Editing a nanobody against a Saccharothrix helix-turn-helix protein

The target is a helix-turn-helix protein from Saccharothrix, or possibly one domain of it. Every structure and binding outcome here is computed, and none is measured.

Target sequence: MPRTTTRTNGVAIRTIRVLSGLSVRDVVARLDDLGVSAHPDHIRNLETGARKGSREELVAALATVLDVPFETIASIR

Starting nanobody: EVQLVESGGGLVQAGGSLRLSCAASGFTIINSLIYWYRQAPGKEREWVAAIDVWLDTNYADSVKGRFTISRDNSKNTVYLQMNSLKPEDTAVYYCNVLKFYSPRRGPFYWGQGTQVTVSS

Here is the predicted structure of the unmutated complex.
């Protein structure tokens, strides 16, 4: 089966978002501006660790939205 | 002047333990997201452990249960306790600090790295 899931550091995602003053909905809106669709619950589940990762395109866009290098929130393959 | 200085690396046999330290000067680590990364020769750098401002931690699957990140804000120092070491843990280990001046993100600070070599 093809592998499409990039492992994420949910603690880092949440910390960066909260301390940057962004709501989950702010993040979703900025992802949408980059052409990447994600439900707010998807972002929340990445933050809590209920979801261990997501497709690389979404994770790369998320790093862009949070203004951090990809490796700050994800494992590099 | 800002510095992060890693120490505690060395040569150890498989199954052994090491404790890495990362001492910060020129800034306080209090409002910071802090990582340990590692980079083995010929491979990309990977995060290993993270600890946030609320002391919540996360670990890469490959080290979970064996490594423990901690911080001592009063000593301005971060630690990585590495137990049950394997040859695959051989790498240069870096600490990385992302400072916050909420809601503004601050700069990233990197240490010079400390070599960990695990012989079989």
């Amino acid at each position: 089966m093809p592998r499409t899931t990039t492992r994420t550091n949910g603690v880092a995602i949440r910390t960066i978002r909260v301390l940057s003053g962004l709501s989950v909905r702010d993040v979703v809106a900025r992802l949408d501006d980059l052409g990447v669709s994600a439900h707010p619950d998807h972002i929340r589940n990445l933050e809590t660790g209920a979801r261990k990762g997501s497709r690389e395109e979404l994770v790369a866009a998320l790093a862009t939205v949070l203004d951090v290098p990809f490796e700050t929130i994800a494992s590099i393959r | 002047e800002v510095q992060l200085v890693e120490s505690g690396g060395g040569l150890v046999q498989a199954g052994g333990s090491l404790r890495l330290s990362c001492a910060a000067s020129g800034f306080t680590i209090i409002n910071s997201l802090i990582y340990w990364y590692r980079q083995a020769p010929g491979k990309e750098r990977e995060w290993v452990a993270a600890i946030d401002v609320w002391l919540d931690t996360n670990y890469a699957d490959s080290v979970k249960g064996r490594f423990t990140i901690s911080r001592d804000n009063s000593k301005n120092t971060v630690y990585l306790q590495m137990n049950s070491l394997k040859p695959e843990d051989t790498a240069v280990y870096y600490c990385n600090v992302l400072k916050f001046y909420s809601p503004r993100r601050g700069p990233f600070y990197w240490g010079q790295g400390t070599q960990v070599t695990v012989s079989s």

Residues are numbered sequentially along each chain, without an antibody numbering scheme. The binder's CDR loops lie along a target helix that presents V11, A12, T15, I16, V18 and L19. Binder framework residues R45 and D61 form salt bridges with target E71 and R7, while Y35 and Y37 hydrogen-bond to the backbone of target T72 and E71. CDR3 also reaches the target loop at D67 to P69. This design is the first running best.

1. The first candidate is T57E, at a CDR2 threonine that only grazes target V11. Predicted affinity decreases. The model finds no reliable binding pose, and so marginal an original contact does not explain why.

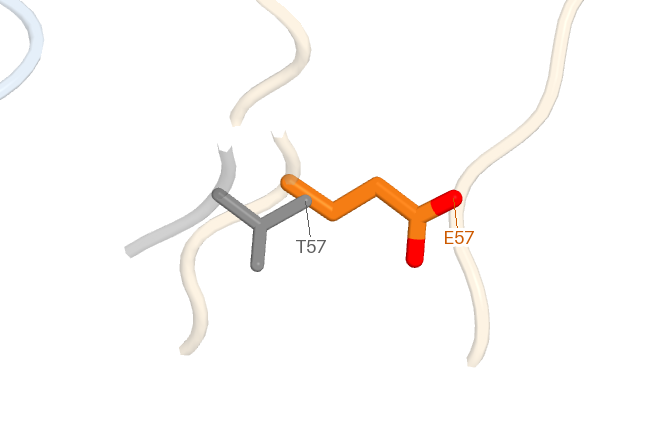
T57E, with the old side chain gray and the new one orange; target residues, blue in these close-ups, are too distant to be drawn here. These views use one predicted model apiece and draw its polar contacts as dashes; a bond that most other predictions lack is treated as absent in the text.

2. D52K replaces a CDR2 aspartate that rests against target V11 and T15 and hydrogen-bonds to T15. For predicted binding, the edit is detrimental. No convincing pose emerges, perhaps because lysine is too long for this spot beside the helix.

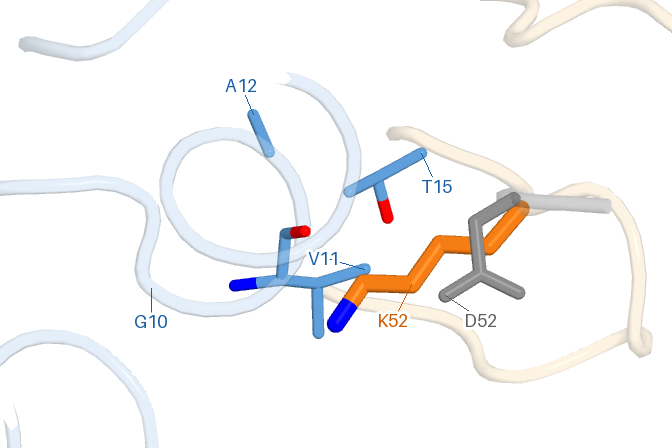
D52K, laid onto the earlier design's pose, beside target V11, A12 and T15.

3. A50R changes a CDR2 alanine that just brushes target N9. It leaves the nanobody a weaker binder in the prediction. The complex becomes uncertain, plausibly because a long, charged side chain is hard to bury here.

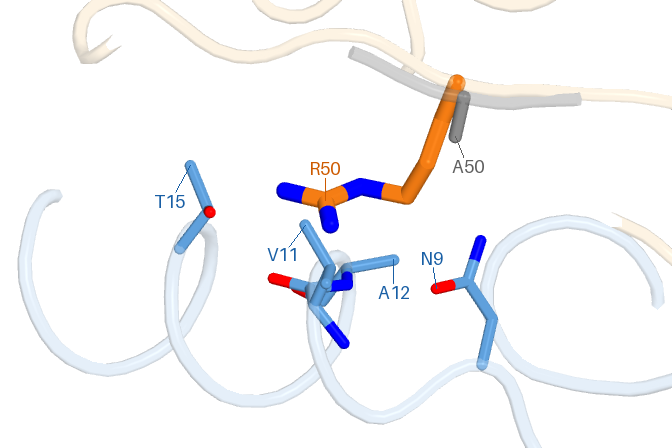
A50R, laid onto the earlier design's pose, near target N9, V11 and A12.

4. D52Q+N58T alters two CDR2 hydrogen-bonding residues: D52 bonds to target T15, N58 bonds to target N9, and both contact V11. The candidate is predicted to underperform the running best. It has no dependable pose. Changing the reach of these polar groups may disrupt their bonds, but neither edit can be blamed alone.

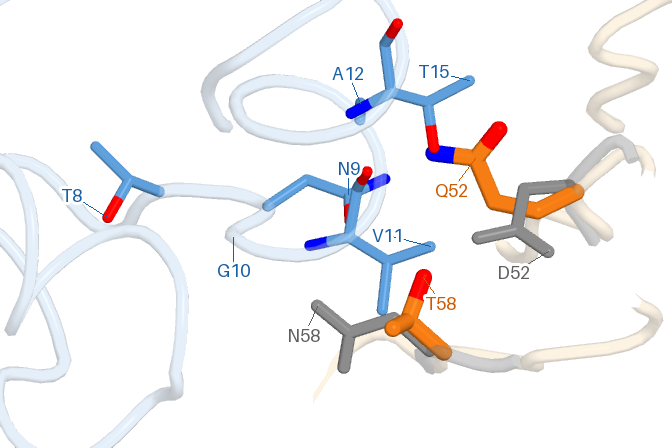
D52Q+N58T, laid onto the earlier design's pose, with target N9, V11 and T15.

5. A50I+L55G changes the alanine near target N9 and a CDR2 leucine with no lasting target contact. Predicted affinity increases greatly, and both edits enter the running best. I50 packs against target N9, V11 and A12, while G55 stays off the target. Binder D56 and N58 give up packing on V11 and N9, respectively. Isoleucine probably fills space that alanine leaves empty, without arginine's charge, though glycine may also help the loop turn.

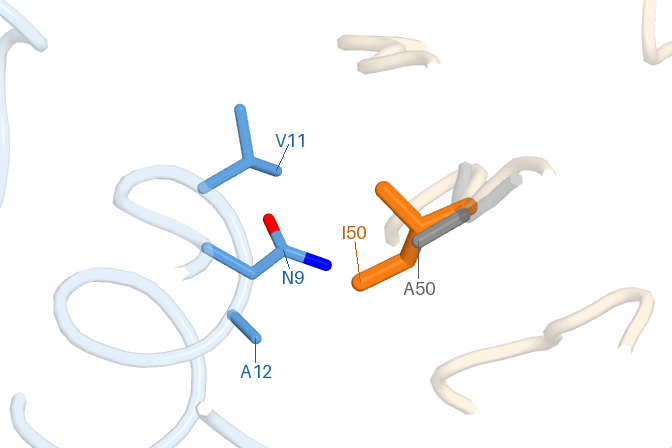
A50I with target N9, V11 and A12.

6. W54E+P103G replaces a CDR2 tryptophan lying across target T15, V18 and L19, and a CDR3 proline resting on target S20. The pair is detrimental to modelled binding. E54 makes no lasting contact, G103 only skims the target, and binder V53 and S102 lose their contacts with L19. Glutamate is probably a poor cover for this largely nonpolar patch, and glycine may loosen CDR3.

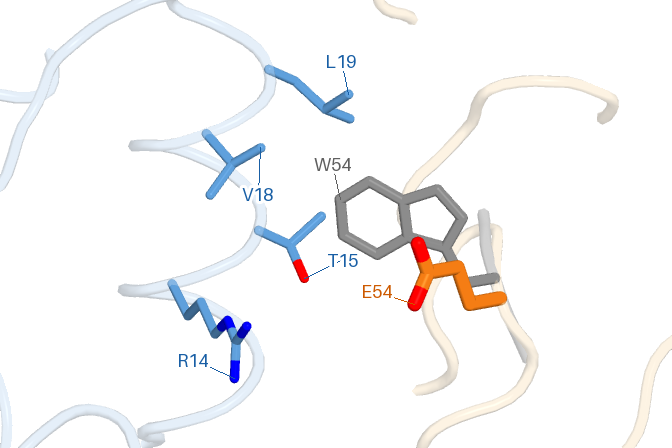
W54E with target T15, V18 and L19.

7. L33K+F100T changes a CDR1 leucine that contacts target A12, T15 and I16, and a CDR3 phenylalanine that contacts I16 and L19. The result is a much weaker predicted binder. No reliable pose remains. Adding a charge and removing a ring likely spoil the hydrophobic packing around I16, in unknown shares.

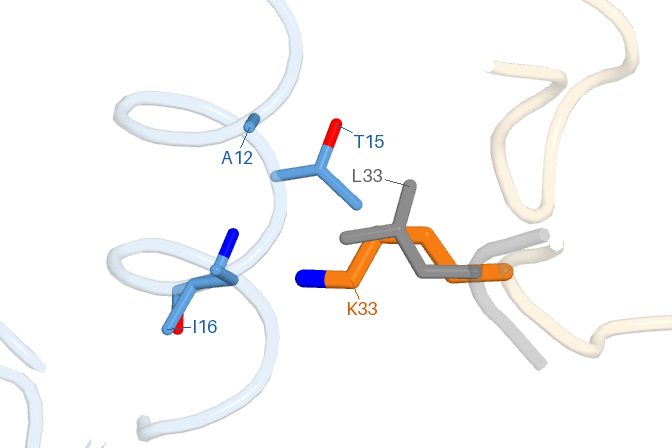
L33K, laid onto the earlier design's pose, against target A12, T15 and I16.

8. N58V+S102K replaces the asparagine that bonds to target N9 and touches V11, and a CDR3 serine bonded to the backbone of target L19. In the prediction, it falls short of the running best. V58 still touches V11, but both hydrogen bonds disappear. Binder I50 also loses V11 and A12, and P103 loses S20, so the cost may come from disturbed neighboring packing.

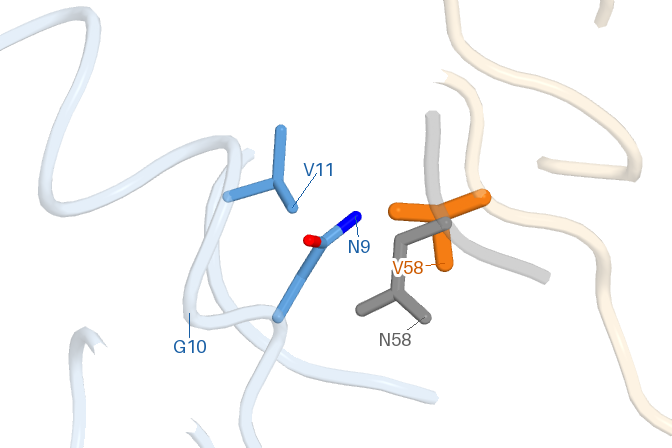
N58V near target N9, G10 and V11.

9. D52N+G106K changes the aspartate bonded to target T15 and a CDR3 glycine with no stable contact. Computed affinity rises, and both edits are carried forward. N52 keeps the same contacts without the charge. K106 lies along target D67 and V68 and hydrogen-bonds to the L66 backbone. Binder F108 gains contact with T72, while R105 loses its bonds to D67 and S102 its bond to L19. The lysine's new foothold is a plausible cause, although the pair does not isolate it.

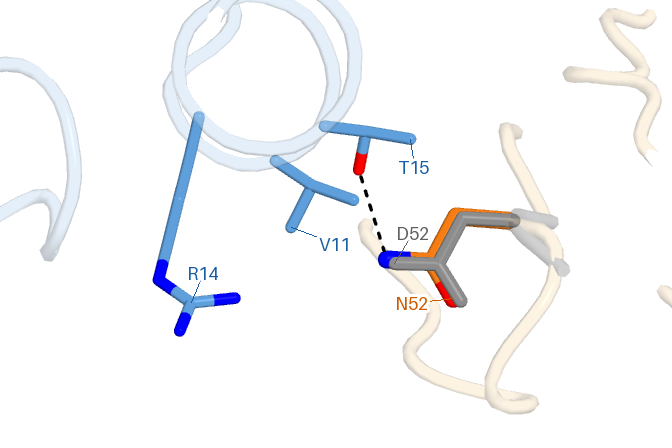
D52N with target V11, R14 and T15.

10. L98Y replaces a CDR3 leucine packed against target I16. The edit is strongly detrimental to predicted binding. Y98 contacts target V68 instead of I16, and binder K106 loses its own contact with V68. The ring appears too large for the leucine's place and may crowd the lysine.

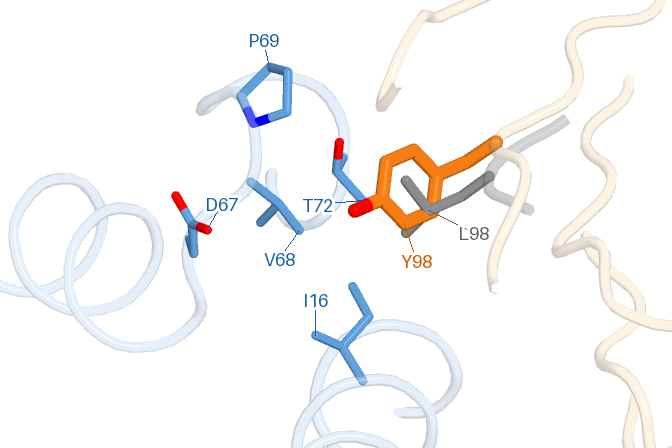
L98Y among target I16, V68, P69 and T72.

11. I50A+K106F restores alanine at the position contacting target N9, V11 and A12, and replaces the lysine along L66 to V68. This leaves a weaker binder, as modelled. Both new side chains only graze the target. Gains elsewhere, including binder N58 bonding to N9 and R45 pairing with E71, apparently cannot offset the lost packing and a phenyl ring's inability to donate a backbone hydrogen bond.

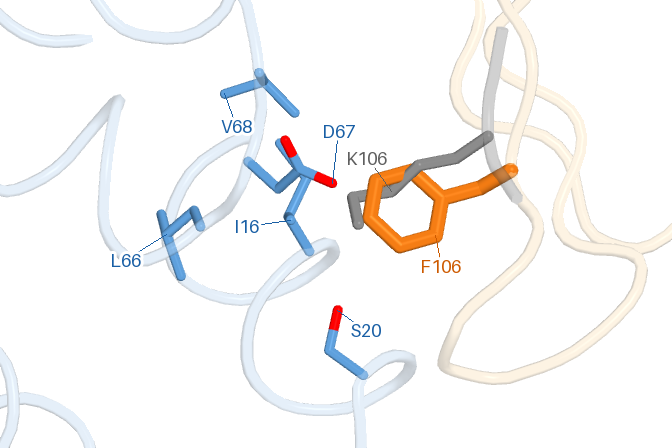
K106F near target L66, D67 and V68.

12. L33F enlarges the leucine seated on target A12, T15 and I16. The candidate is predicted to trail the running best by a wide margin. The model cannot place it with confidence. Since phenylalanine is also hydrophobic, this site seems to require leucine's size and shape as well as its nonpolar character.

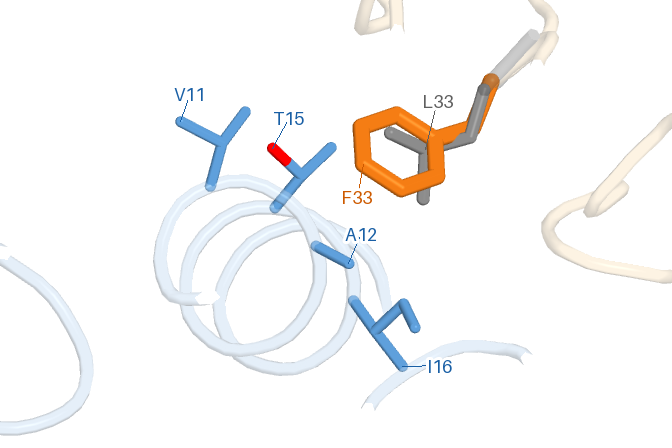
L33F, laid onto the earlier design's pose, against target A12, T15 and I16.

13. I50L+N52G changes the isoleucine on target N9, V11 and A12, and the asparagine bonded to T15. Predicted affinity is roughly maintained, and the running best stands. L50 reaches the same target residues, while G52 loses the hydrogen bond. Other contacts shift: binder W54 gains R14, for example, and Y37 loses its bond to E71. Position 50 seems to accept either aliphatic side chain, and the T15 bond looks dispensable in this combination.

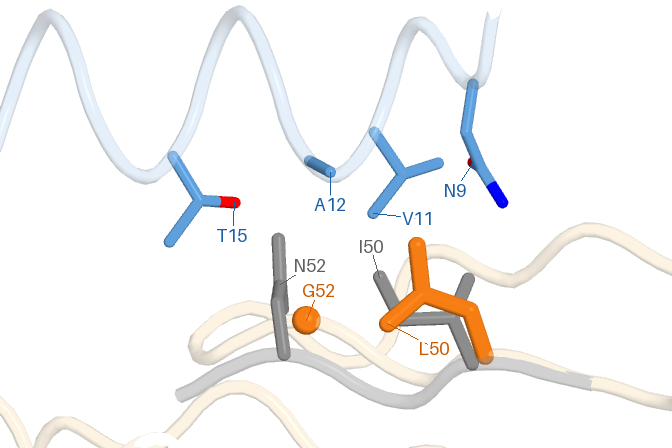
I50L+N52G with target N9, V11, A12 and T15.

14. P103W+K106I replaces the proline on target S20 and the lysine bonded to the L66 backbone. For computed binding, the combination is unfavorable. Neither new residue holds a contact, though binder R105 regains its salt bridge with D67. Added hydrophobic bulk seems of little use when it fails to settle on the target.

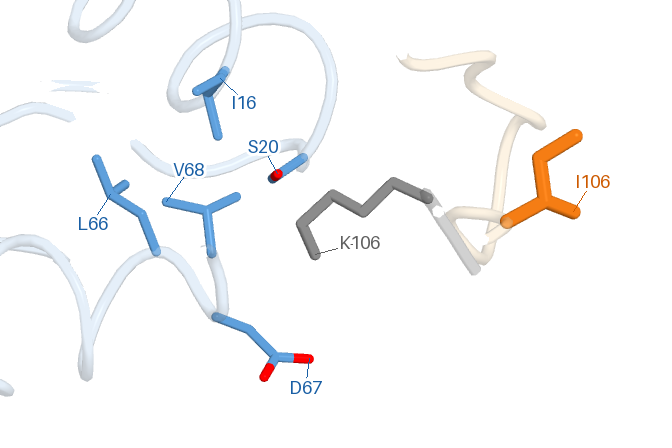
K106I near target L66, D67 and V68.

15. W54F+K106R shrinks the ring covering target T15, V18 and L19, and exchanges the lysine along L66 to V68 for another basic residue. The prediction is a weaker binder. R106 forms a salt bridge with D67 and hydrogen-bonds to S20 and the L66 and D67 backbone, but F54 has no lasting contact. Losing the tryptophan's broad packing probably outweighs these bonds, though arginine is not tested alone.

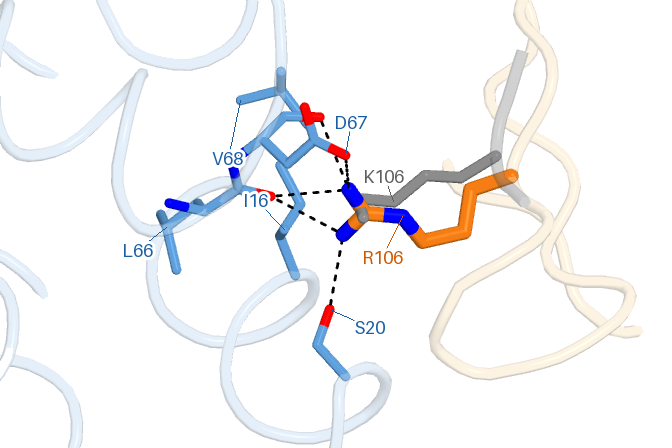
K106R with target S20, L66 and D67.

16. N58D puts a negative charge on a CDR2 residue that now contacts only target V11. The candidate is predicted to outperform the running best and takes its place. D58 merely brushes V11 and gains no partner, so the contacts do not explain the improvement.

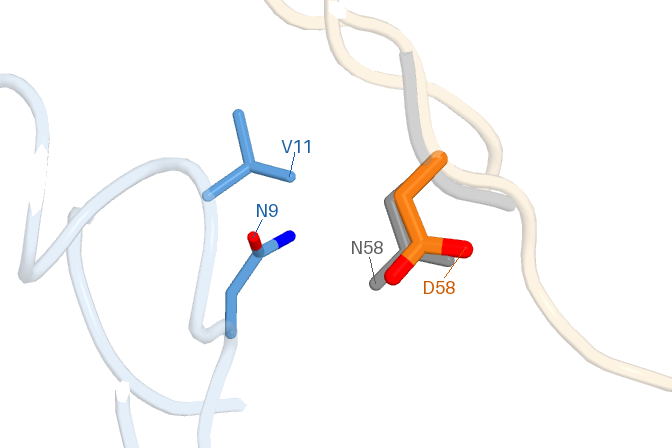
N58D near target N9 and V11.

17. S102T+F108Q changes a CDR3 serine that no longer holds a target contact and a CDR3 phenylalanine resting on target P69, E71 and T72. Predicted affinity increases, and both edits are kept. T102 stays off the target, Q108 hydrogen-bonds to T72, and binder W47 gains packing against S75. An amide may suit this partly polar surface better than a ring, but an indirect effect of threonine remains possible.

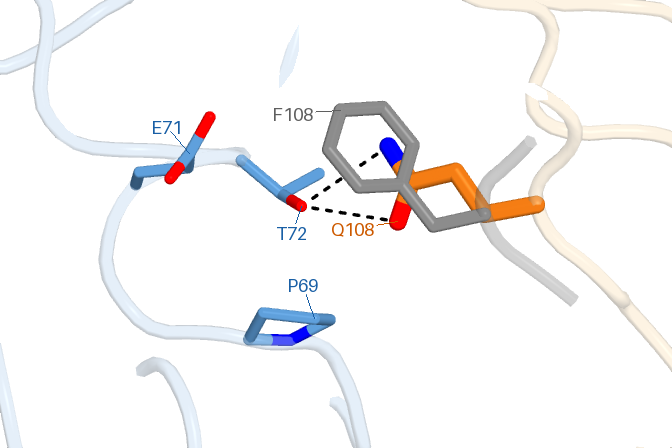
F108Q with target P69, E71 and T72.

The overall best carries A50I+D52N+L55G+N58D+S102T+G106K+F108Q. It is predicted to bind far better than the starting design, with a confidently modelled interface.

Final nanobody: EVQLVESGGGLVQAGGSLRLSCAASGFTIINSLIYWYRQAPGKEREWVAIINVWGDTDYADSVKGRFTISRDNSKNTVYLQMNSLKPEDTAVYYCNVLKFYTPRRKPQYWGQGTQVTVSS

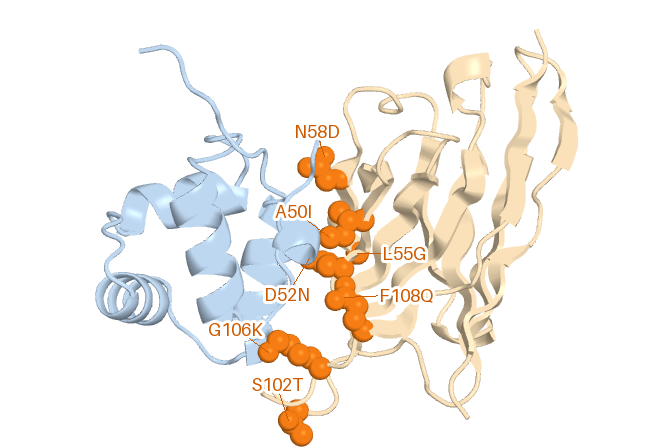
The final complex, with the target pale blue, the binder pale orange and side chains that differ from the start as orange spheres.

The predictions favor closely fitted nonpolar side chains along the target helix from V11 to L19. In the binder, that means leucines at 33 and 98, isoleucine or leucine at 50, and tryptophan at 54, with F100 and P103 retained. Position 52 appears to suit a small residue such as asparagine, and 58 favors aspartate for reasons that remain unclear.

Around this core, the favored designs make polar contacts. Binder K106 reaches the target's L66 backbone and, in the final model, forms a salt bridge with D67, while Q108 bonds to T72. Y35, Y37, R45 and D61 also make hydrogen bonds or salt bridges, but their importance is untested.

The predictions argue most clearly against aromatic rings at 33 or 98, long basic residues at 50 or 52, and glutamate at 57. Shrinking W54 or making 106 hydrophobic also looks unfavorable, although that evidence comes only from paired edits.